The binder covers a helical surface of an MCP four helix bundle domain-containing protein from Pseudomonas, where exposed hydrophobic side chains lie among charged ones. All structures and binding effects here are a model's predictions, presumably reasonable but never measured.

Target: MQNNWMQRVRILALANASLDRFRLGEMAHILSASDADMQTYEDKSAGRLKSVKEQLAQYAALLRTPEEKSRLDVFNQSLEGYAKNHTEMLKRSRSGDKAGARDFLNSIRESYEQMTKNFDQLIDLANKGAELAGQTSVAAYQ

Starting binder: DDDDDDDDRRRRRRDRESLDALKDLLLELMKKIVSPRDQKTMAERIEQVDNDPQLAAVIKEIAEN

Predicted starting complex, target first:
């Protein structure tokens, strides 16, 4: 029996860290006055989004249950919606409408929070699976 | 209406409200990134932020944590 629950937990933890810093990058972009600083944060945010997507693809390759697959689909849909929000935020921030960019970022707070809640459900499933696998391993040797 | 609003005063009030909104967002995000033992100190630093350059500096510190 292949036991990869801890690998799933580690992959999700790395993706979570990238997602949190993606949000910080949006705030930093809005606060940037120079094109060079804005480009830096765009590059960082693109890298963080790419990392999240790659890590979730690794996670998906390990999945064996319909519940995990379903929860991943829900998260990916919310991430896709948030990526569109990110594009709109960048447009406003780059155009010099910093007040509009700040207002937009605030207006999508609940969308961001729902996306992170969906992600936390994946982490919870992975942690429960790792816990059960540890209990099963101990029982098999007793 | 007799209220001749100073455009600079209205701008400063909007800027303050916008800064406060970003500080609230940063507080939420800080709790996810900063270790529990450092969160009270960081929250106090965020509260003391009074302008965009100060806010950007705190964001950069949290991002590098």
């Amino acid at each position: 029996m292949q036991n990869n629950w801890m690998q799933r937990v580690r992959i999700l933890a790395l993706a979570n860290a990238s997602l949190d810093r993606f949000r910080l990058g949006e705030m930093a972009h809005i606060l940037s006055a120079s094109d060079a600083d804005m480009q830096t944060y765009e590059d960082k945010s693109a890298g963080r989004l790419k990392s999240v997507k790659e890590q979730l693809a690794q996670y998906a390759a390990l999945l064996r249950t319909p519940e995990e697959k379903s929860r991943l689909d829900v998260f990916n849909q919310s991430l896709e919606g948030y990526a569109k929000n990110h594009t709109e935020m960048l447009k406003r921030s780059r155009s010099g409408d910093k007040a509009g960019a700040r207002d937009f970022l605030n207006s999508i707070r609940e969308s961001y929070e729902q996306m992170t809640k969906n992600f936390d459900q994946l982490i919870d499933l992975a942690n429960k699976g790792a816990e059960l696998a540890g209990q099963t391993s101990v029982a098999a040797y007793q | 209406d007799d209220d001749d609003d100073d455009d600079d005063r209205r701008r400063r009030r909007r800027d303050r409200e916008s800064l406060d909104a970003l500080k609230d967002l940063l507080l939420e995000l800080m709790k996810k990134i900063v270790s529990p033992r450092d969160q009270k100190t960081m929250a106090e630093r965020i509260e003391q932020v009074d302008n965009d350059p100060q806010l950007a500096a705190v964001i950069k510190e949290i991002a590098e944590n």

Mutations are always in the binder. Each mutant is built on, and compared with, the current lead, initially the starting design.

## Mutant 1

Problem: Asp52, in helix 3, touches target Leu31 and forms a salt bridge with Arg102; Ala63 grazes target Arg21 and Leu24. How does Asp52→Asn + Ala63→Ile bind compared with the current lead?

Solution: More weakly, by prediction. Ile63 gains contact with target Leu24 and a backbone hydrogen bond to Arg21, while neutral Asn52 only hydrogen-bonds to target Arg102. Either mutation could be responsible.

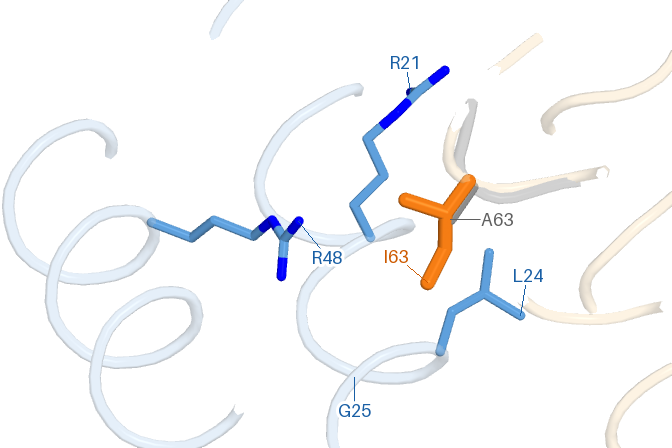
Ala63→Ile near target Arg21 and Leu24, with the old side chain gray, the new one orange and target residues blue. Only one of the repeated predictions is pictured each time, with dashes for its possible hydrogen bonds; the text counts only contacts that most of the models share.

## Mutant 2

Problem: Leu29, in helix 1, rests against target Asp20, Arg23 and Leu24; Ile62 also meets Leu24. Does Leu29→Tyr + Ile62→Glu help or hurt?

Solution: It is predicted to hurt badly. Tyr29 lies against target Arg23, Met27 and Tyr112, and Glu62 pairs with target Arg21. Both leave Leu24, and the new salt bridge may not repay that lost hydrophobic contact.

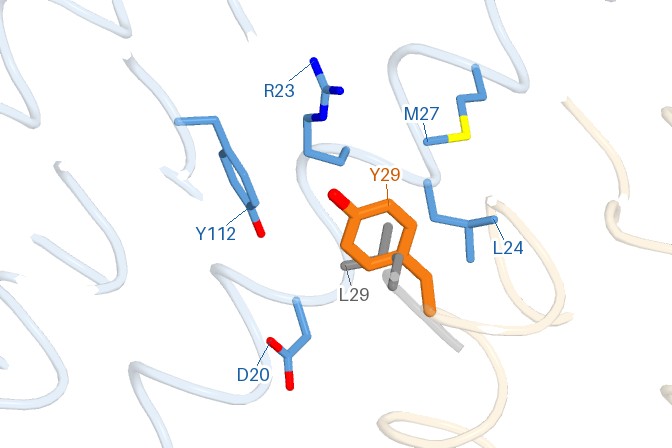
Leu29→Tyr with target Arg23, Leu24, Met27 and Tyr112.

## Mutant 3

Problem: Leu55 and Ile62 cover target Leu31 and Leu24, respectively. Would Leu55→Met + Ile62→Arg be worth keeping?

Solution: No, predicted binding declines sharply. The model cannot place this mutant reliably, but a charge beside target Leu24 is again a plausible liability.

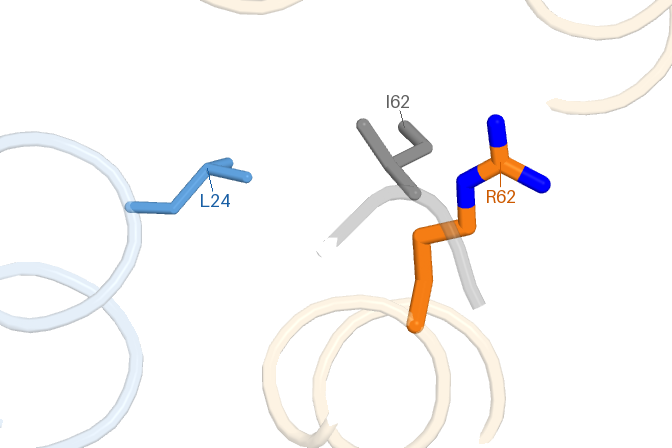
Ile62→Arg by target Leu24, overlaid on the lead's pose.

## Mutant 4

Problem: Glu28 sits near the like-charged target Glu113, Asp52 pairs with target Arg102, and Lys60 brushes target Tyr41. Is binding better after Glu28→Leu + Asp52→Glu + Lys60→Ser?

Solution: No, it is computed to be far worse. Leu28 finds no stable partner, while Glu52 and Ser60 keep their predecessors' contacts. The contacts do not explain the drop.

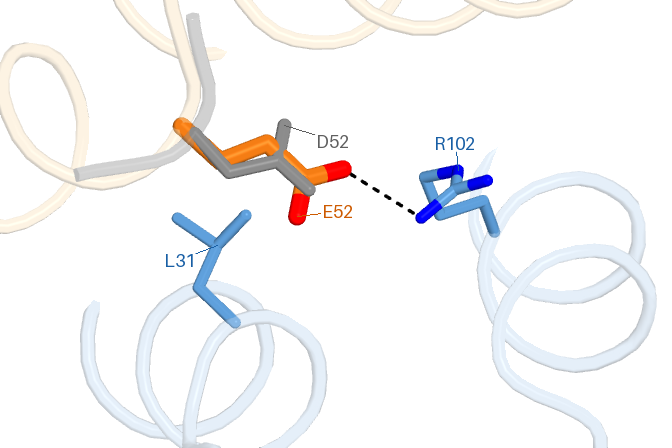
Asp52→Glu with target Leu31 and Arg102.

## Mutant 5

Problem: Leu19 just reaches target Arg102; Ile33 lies against target Asp20 and Arg21. Leu19→Val + Ile33→Lys would impair recognition: true?

Solution: True, and severely, the model predicts. No trustworthy pose emerges. Lysine near target Arg21 might be repelled, though valine's lower helix propensity could also matter.

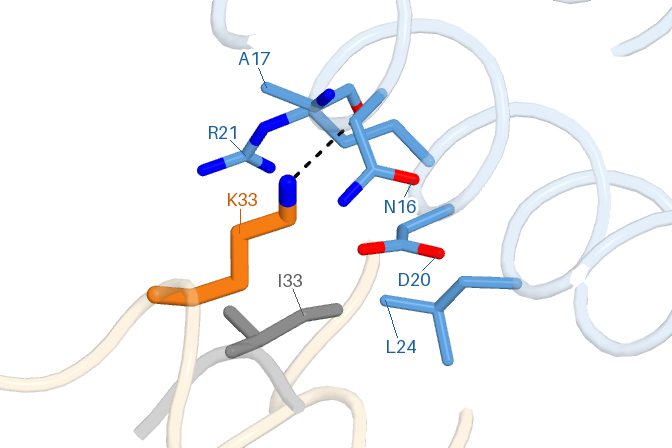
Ile33→Lys with target Asp20, Arg21 and Leu24.

## Mutant 6

Problem: Lys32 and Asp52 form salt bridges with target Asp20 and Arg102, respectively. How does Lys32→Pro + Asp52→Ala bind relative to the current lead?

Solution: Modelled binding is much weaker. Both bridges vanish, although Pro32 still touches target Asp20 and Ala52 grazes target Leu31. Proline, lacking a backbone NH, probably also disturbs helix 1.

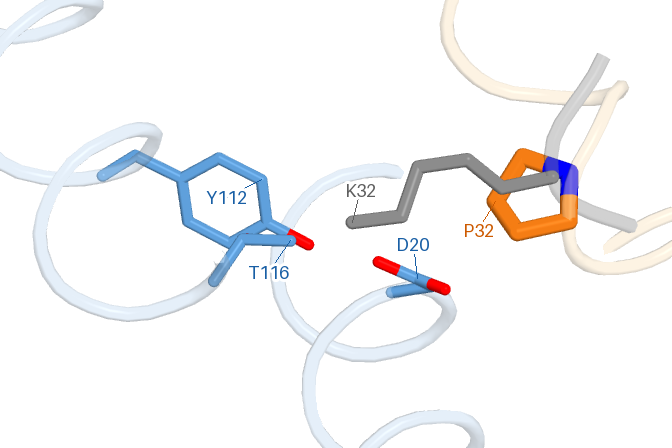
Lys32→Pro with target Asp20, Tyr112 and Thr116.

## Mutant 7

Problem: Ser18 hydrogen-bonds to target Arg102, and Lys32 pairs with target Asp20. Does Ser18→Glu + Lys32→His help or hurt?

Solution: It hurts predicted binding greatly. The binder's placement is too uncertain to read contacts, but short, mostly neutral histidine may replace lysine poorly.

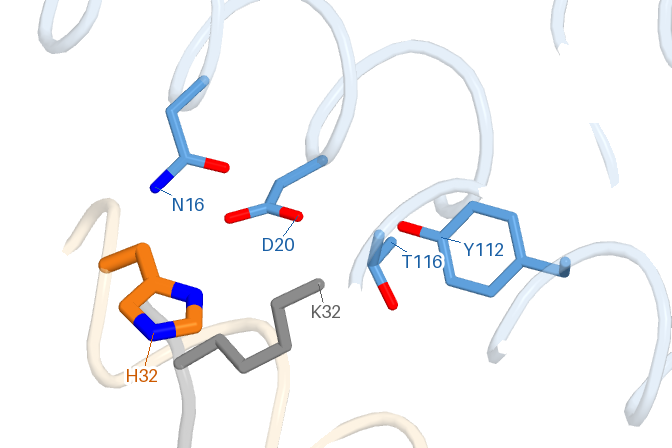
Lys32→His with target Asn16, Asp20 and Thr116.

## Mutant 8

Problem: Leu22 nestles against target Met27 and Arg102; Ile33 meets target Asp20 and Arg21. If adopted, would Leu22→Ser + Ile33→Leu be worth keeping?

Solution: No, binding is expected to decline. Leu33 preserves its predecessor's contacts, whereas small, polar Ser22 only skims its partners. Lost packing at position 22 is the likelier cause.

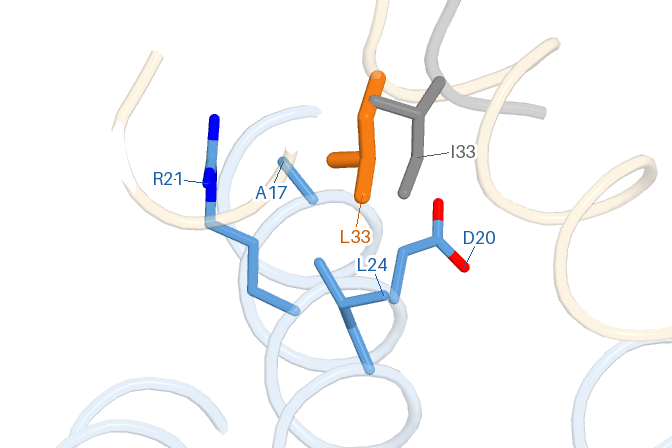
Ile33→Leu with target Asp20, Arg21 and Leu24.

## Mutant 9

Problem: Lys32 pairs with target Asp20, and Leu55 touches target Leu31. Is binding better after Lys32→Glu + Leu55→Ile, or not?

Solution: It is predicted to be much worse. Ile55 still meets target Leu31, but Glu32 puts a negative charge beside target Asp20, probably turning attraction into repulsion.

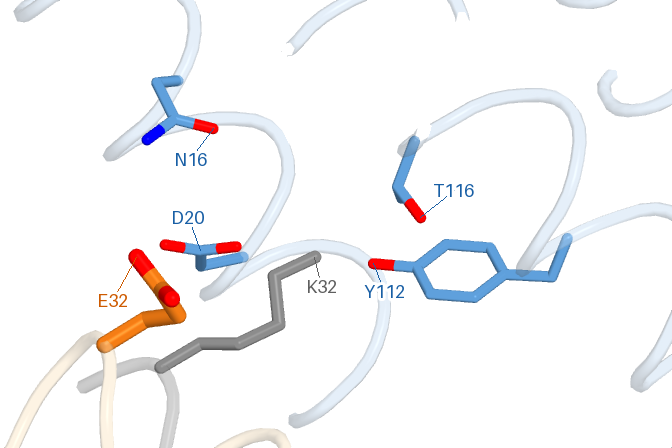
Lys32→Glu with target Asn16, Asp20 and Thr116.

## Mutant 10

Problem: Lys32 bridges to target Asp20, while Lys60 hardly reaches target Tyr41. Lys32→Arg + Lys60→Glu would impair recognition: true?

Solution: Not true; predicted recognition improves, and this becomes the current lead. Arg32 pairs with target Asp20 and Asp120, hydrogen-bonds to Asn16 and touches Thr116, probably because its broad guanidinium group can serve several partners. Glu60 hydrogen-bonds to target Tyr41, so either mutation may contribute.

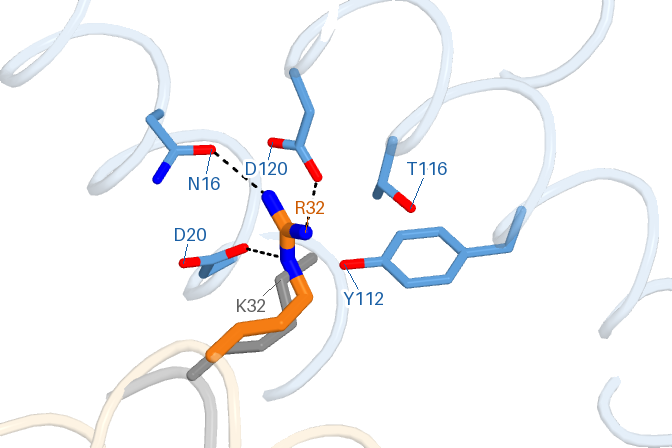
Lys32→Arg with target Asn16, Asp20, Thr116 and Asp120.

## Mutant 11

Problem: Asp1 has no lasting target contact, Ile33 now touches target Asp20 and Leu24, and Asp52 pairs with target Arg102. How does Asp1→Ser + Ile33→Val + Asp52→Ala bind?

Solution: About as well as the current lead, by prediction, so the lead stays. Ser1 remains free, Val33 keeps target Asp20, and Ala52 keeps target Leu31. The bridge to Arg102 seems dispensable, pointing to proline as mutant 6's main problem.

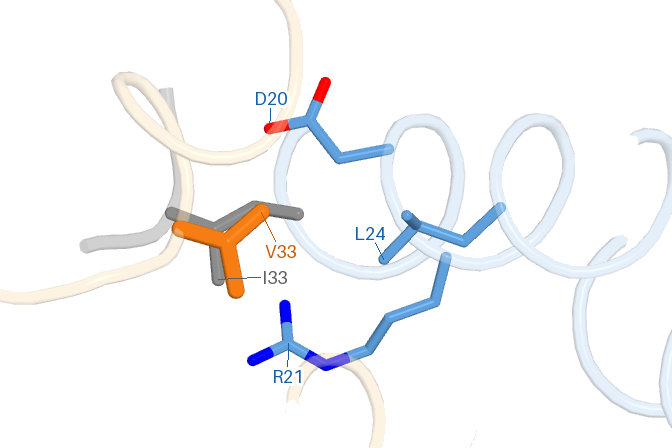
Ile33→Val with target Asp20, Arg21 and Leu24.

## Mutant 12

Problem: Ala21 grazes target Asn106; Ile33 rests on target Asp20 and Leu24. Does Ala21→Asn + Ile33→Phe help or hurt?

Solution: It hurts computed binding considerably. Both positions keep their partners, though binder Leu25 loses target Asn106. The ring may be too bulky, but the contacts offer no clear explanation.

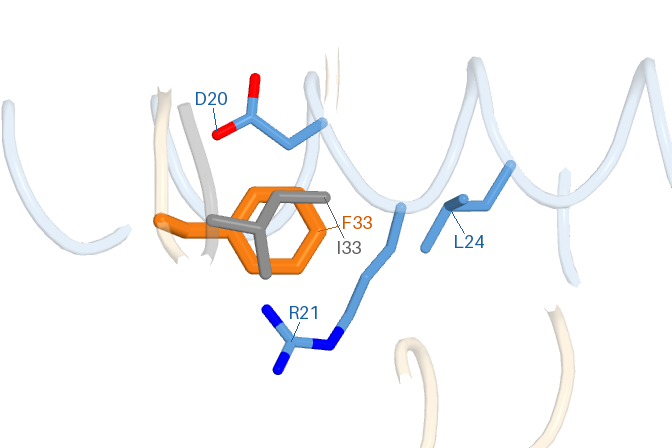
Ile33→Phe with target Asp20, Arg21 and Leu24.

## Mutant 13

Problem: Leu22 now touches target Leu31 and Arg102; Arg32 links target Asp20 and Asp120. Would Leu22→Val + Arg32→Thr be worth adopting?

Solution: No, modelled binding declines. Val22 keeps target Leu31 but loses Arg102, and Thr32 scarcely reaches target Asp20. Both side chains may simply be too short.

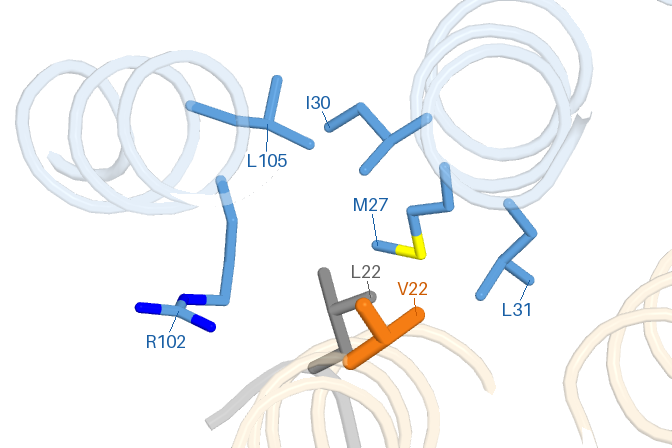
Leu22→Val with target Met27, Leu31 and Arg102.

## Mutant 14

Problem: Leu29 contacts target Arg23, Leu24, Met27 and Tyr112; Ala56 touches target Leu31. Is binding better after Leu29→Ser + Ala56→Ile?

Solution: Better, yes, in the prediction, making this the current lead. Ser29 largely withdraws from the target, while Ile56 offers Leu31 a larger hydrophobic partner. Binder Ala21, Leu25 and Glu28 gain contact with target Arg102, Met27 and Arg109, respectively, and Asp52 loses its salt bridge. Helix 1 may settle more comfortably, but neither mutation is tested alone.

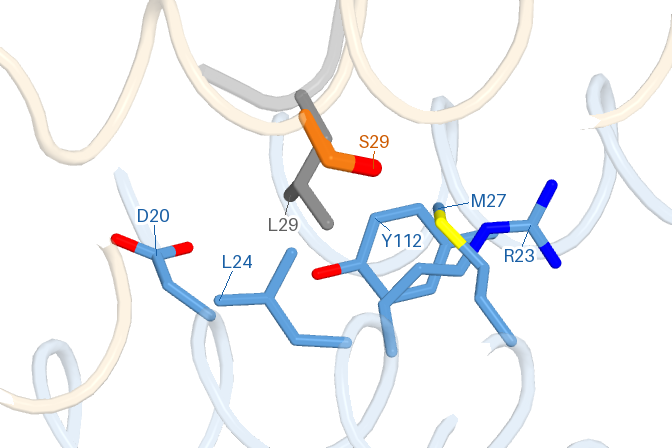
Leu29→Ser with target Arg23, Leu24, Met27 and Tyr112.

## Mutant 15

Problem: Ser18 hydrogen-bonds to target Arg102, and Leu26 leans on target Met27. Ser18→Gln + Leu26→Tyr would impair recognition: true?

Solution: True; a large loss is predicted. Gln18 drops the hydrogen bond, and Tyr26 trades target Met27 for Leu24. Both replacements may be too large to preserve the original fit.

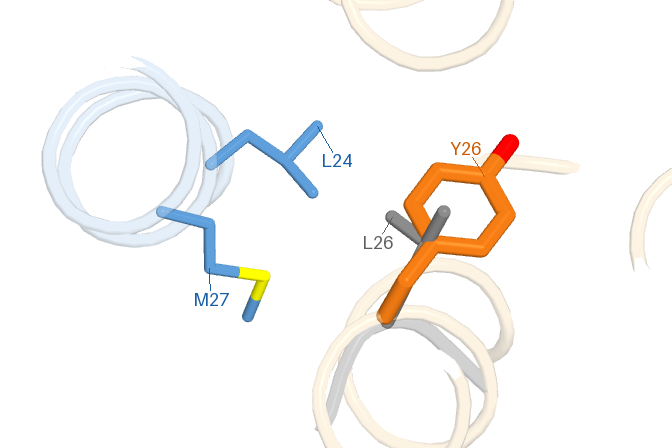
Leu26→Tyr with target Leu24 and Met27.

## Mutant 16

Problem: Ala21 touches target Arg102; Arg32 engages target Asn16, Asp20, Thr116 and Asp120. How does Ala21→Val + Arg32→Tyr compare with the current lead?

Solution: It is expected to bind about equally, and the lead stands. Val21 keeps target Arg102, while Tyr32 lies against target Asp20 and Tyr112. Aromatic packing, perhaps aided by valine, may offset the lost salt bridges.

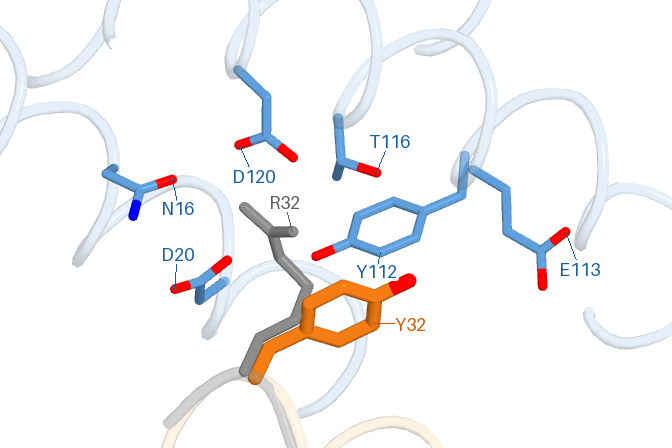
Arg32→Tyr with target Asp20, Tyr112 and Asp120.

## Mutant 17

Problem: Leu25 sits among target Met27, Leu105 and Asn106; Glu28 pairs with target Arg109 but lies near Glu113. Does Leu25→Phe + Glu28→Arg help or hurt?

Solution: It hurts, according to the model. Arg28 pairs with target Glu113, but the binder shifts, placing Phe25 by target Asp20, Arg23, Leu24, Met27 and Tyr112. Binder Ala21 and Leu22 lose target Arg102. The ring may not fit leucine's niche.

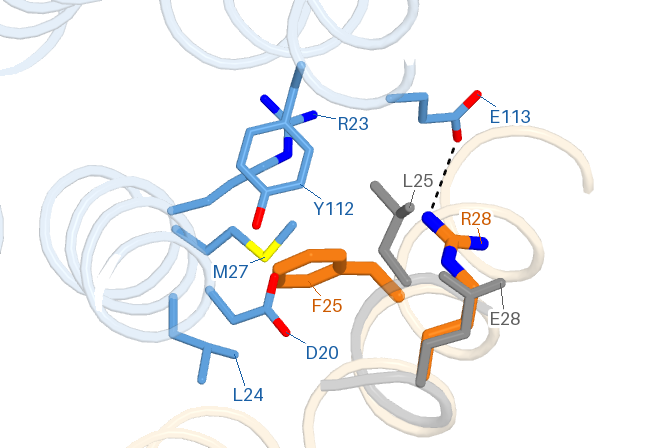
Leu25→Phe + Glu28→Arg with target Arg23, Met27, Tyr112 and Glu113, the old binder overlaid on the new pose.

## Mutant 18

Problem: Ser18 hydrogen-bonds to target Arg102, Leu25 meets target Met27, Leu105 and Asn106, and Glu28 lies between target Arg109 and Glu113. Would Ser18→Asn + Leu25→Met + Glu28→Ile be worth keeping?

Solution: Yes, predicted binding improves, and it becomes the current lead. Asn18 retains the hydrogen bond and adds target Ala99. Flexible Met25 keeps leucine's partners and reaches target Arg102. Ile28 rests against target Arg109, giving up the salt bridge and the repulsion from Glu113. Closer packing probably helps, though the individual contributions are unknown.

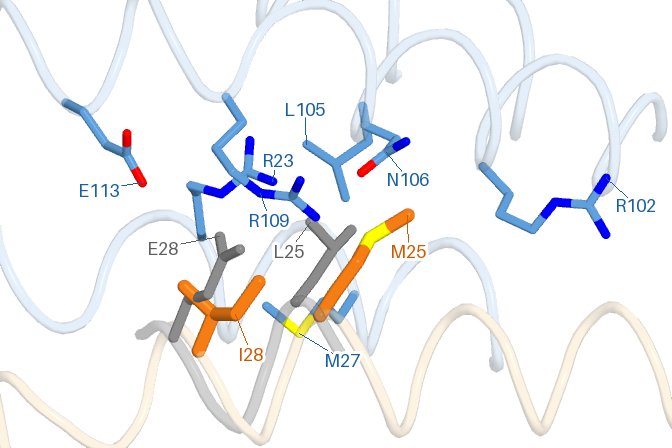
Leu25→Met + Glu28→Ile with target Met27, Arg102, Leu105, Arg109 and Glu113.

## What the target wants

Mutant 18 is the best design overall, combining its mutations with those of mutants 10 and 14. It is predicted to bind far better than the starting design, with a confidently modelled interface.

Final binder: DDDDDDDDRRRRRRDRENLDALKDMLLISMKRIVSPRDQKTMAERIEQVDNDPQLIAVIEEIAEN

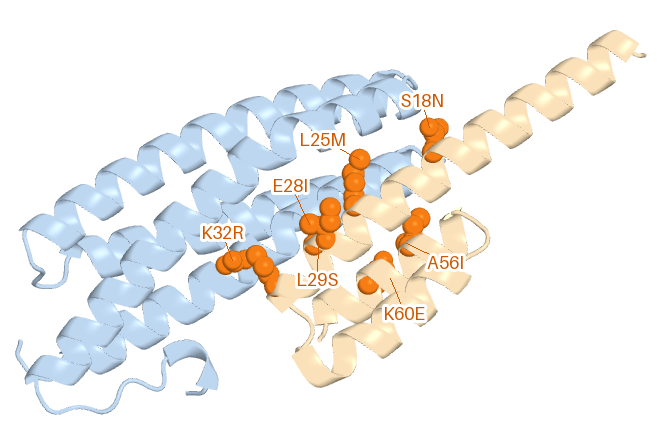
The final complex, with the target pale blue, the binder pale orange and side chains that differ from the start as orange spheres.

The predictions favor a hydrophobic center over target Leu24, Met27 and Leu31, supplied by binder Leu22, Met25 and Leu26 in helix 1 and Leu55, Ile56, Ile59 and Ile62 in helix 3. Binder Ile28 adds packing against target Arg109, position 29 can be small, and position 33 suits isoleucine or valine.

At the edges, they favor a short hydrogen-bonding residue at binder position 18 for target Arg102, glutamate at 60 for target Tyr41 and Lys44, and arginine at 32 for target Asp20 and Asp120, with tyrosine a possible alternative there. A salt bridge from position 52 appears optional.

Because the mutations come in groups, the warnings are inferences: the predictions disfavor charge at binder position 62, acid or proline at 32, smaller side chains at 22, and aromatic rings at 25, 26, 29 and 33.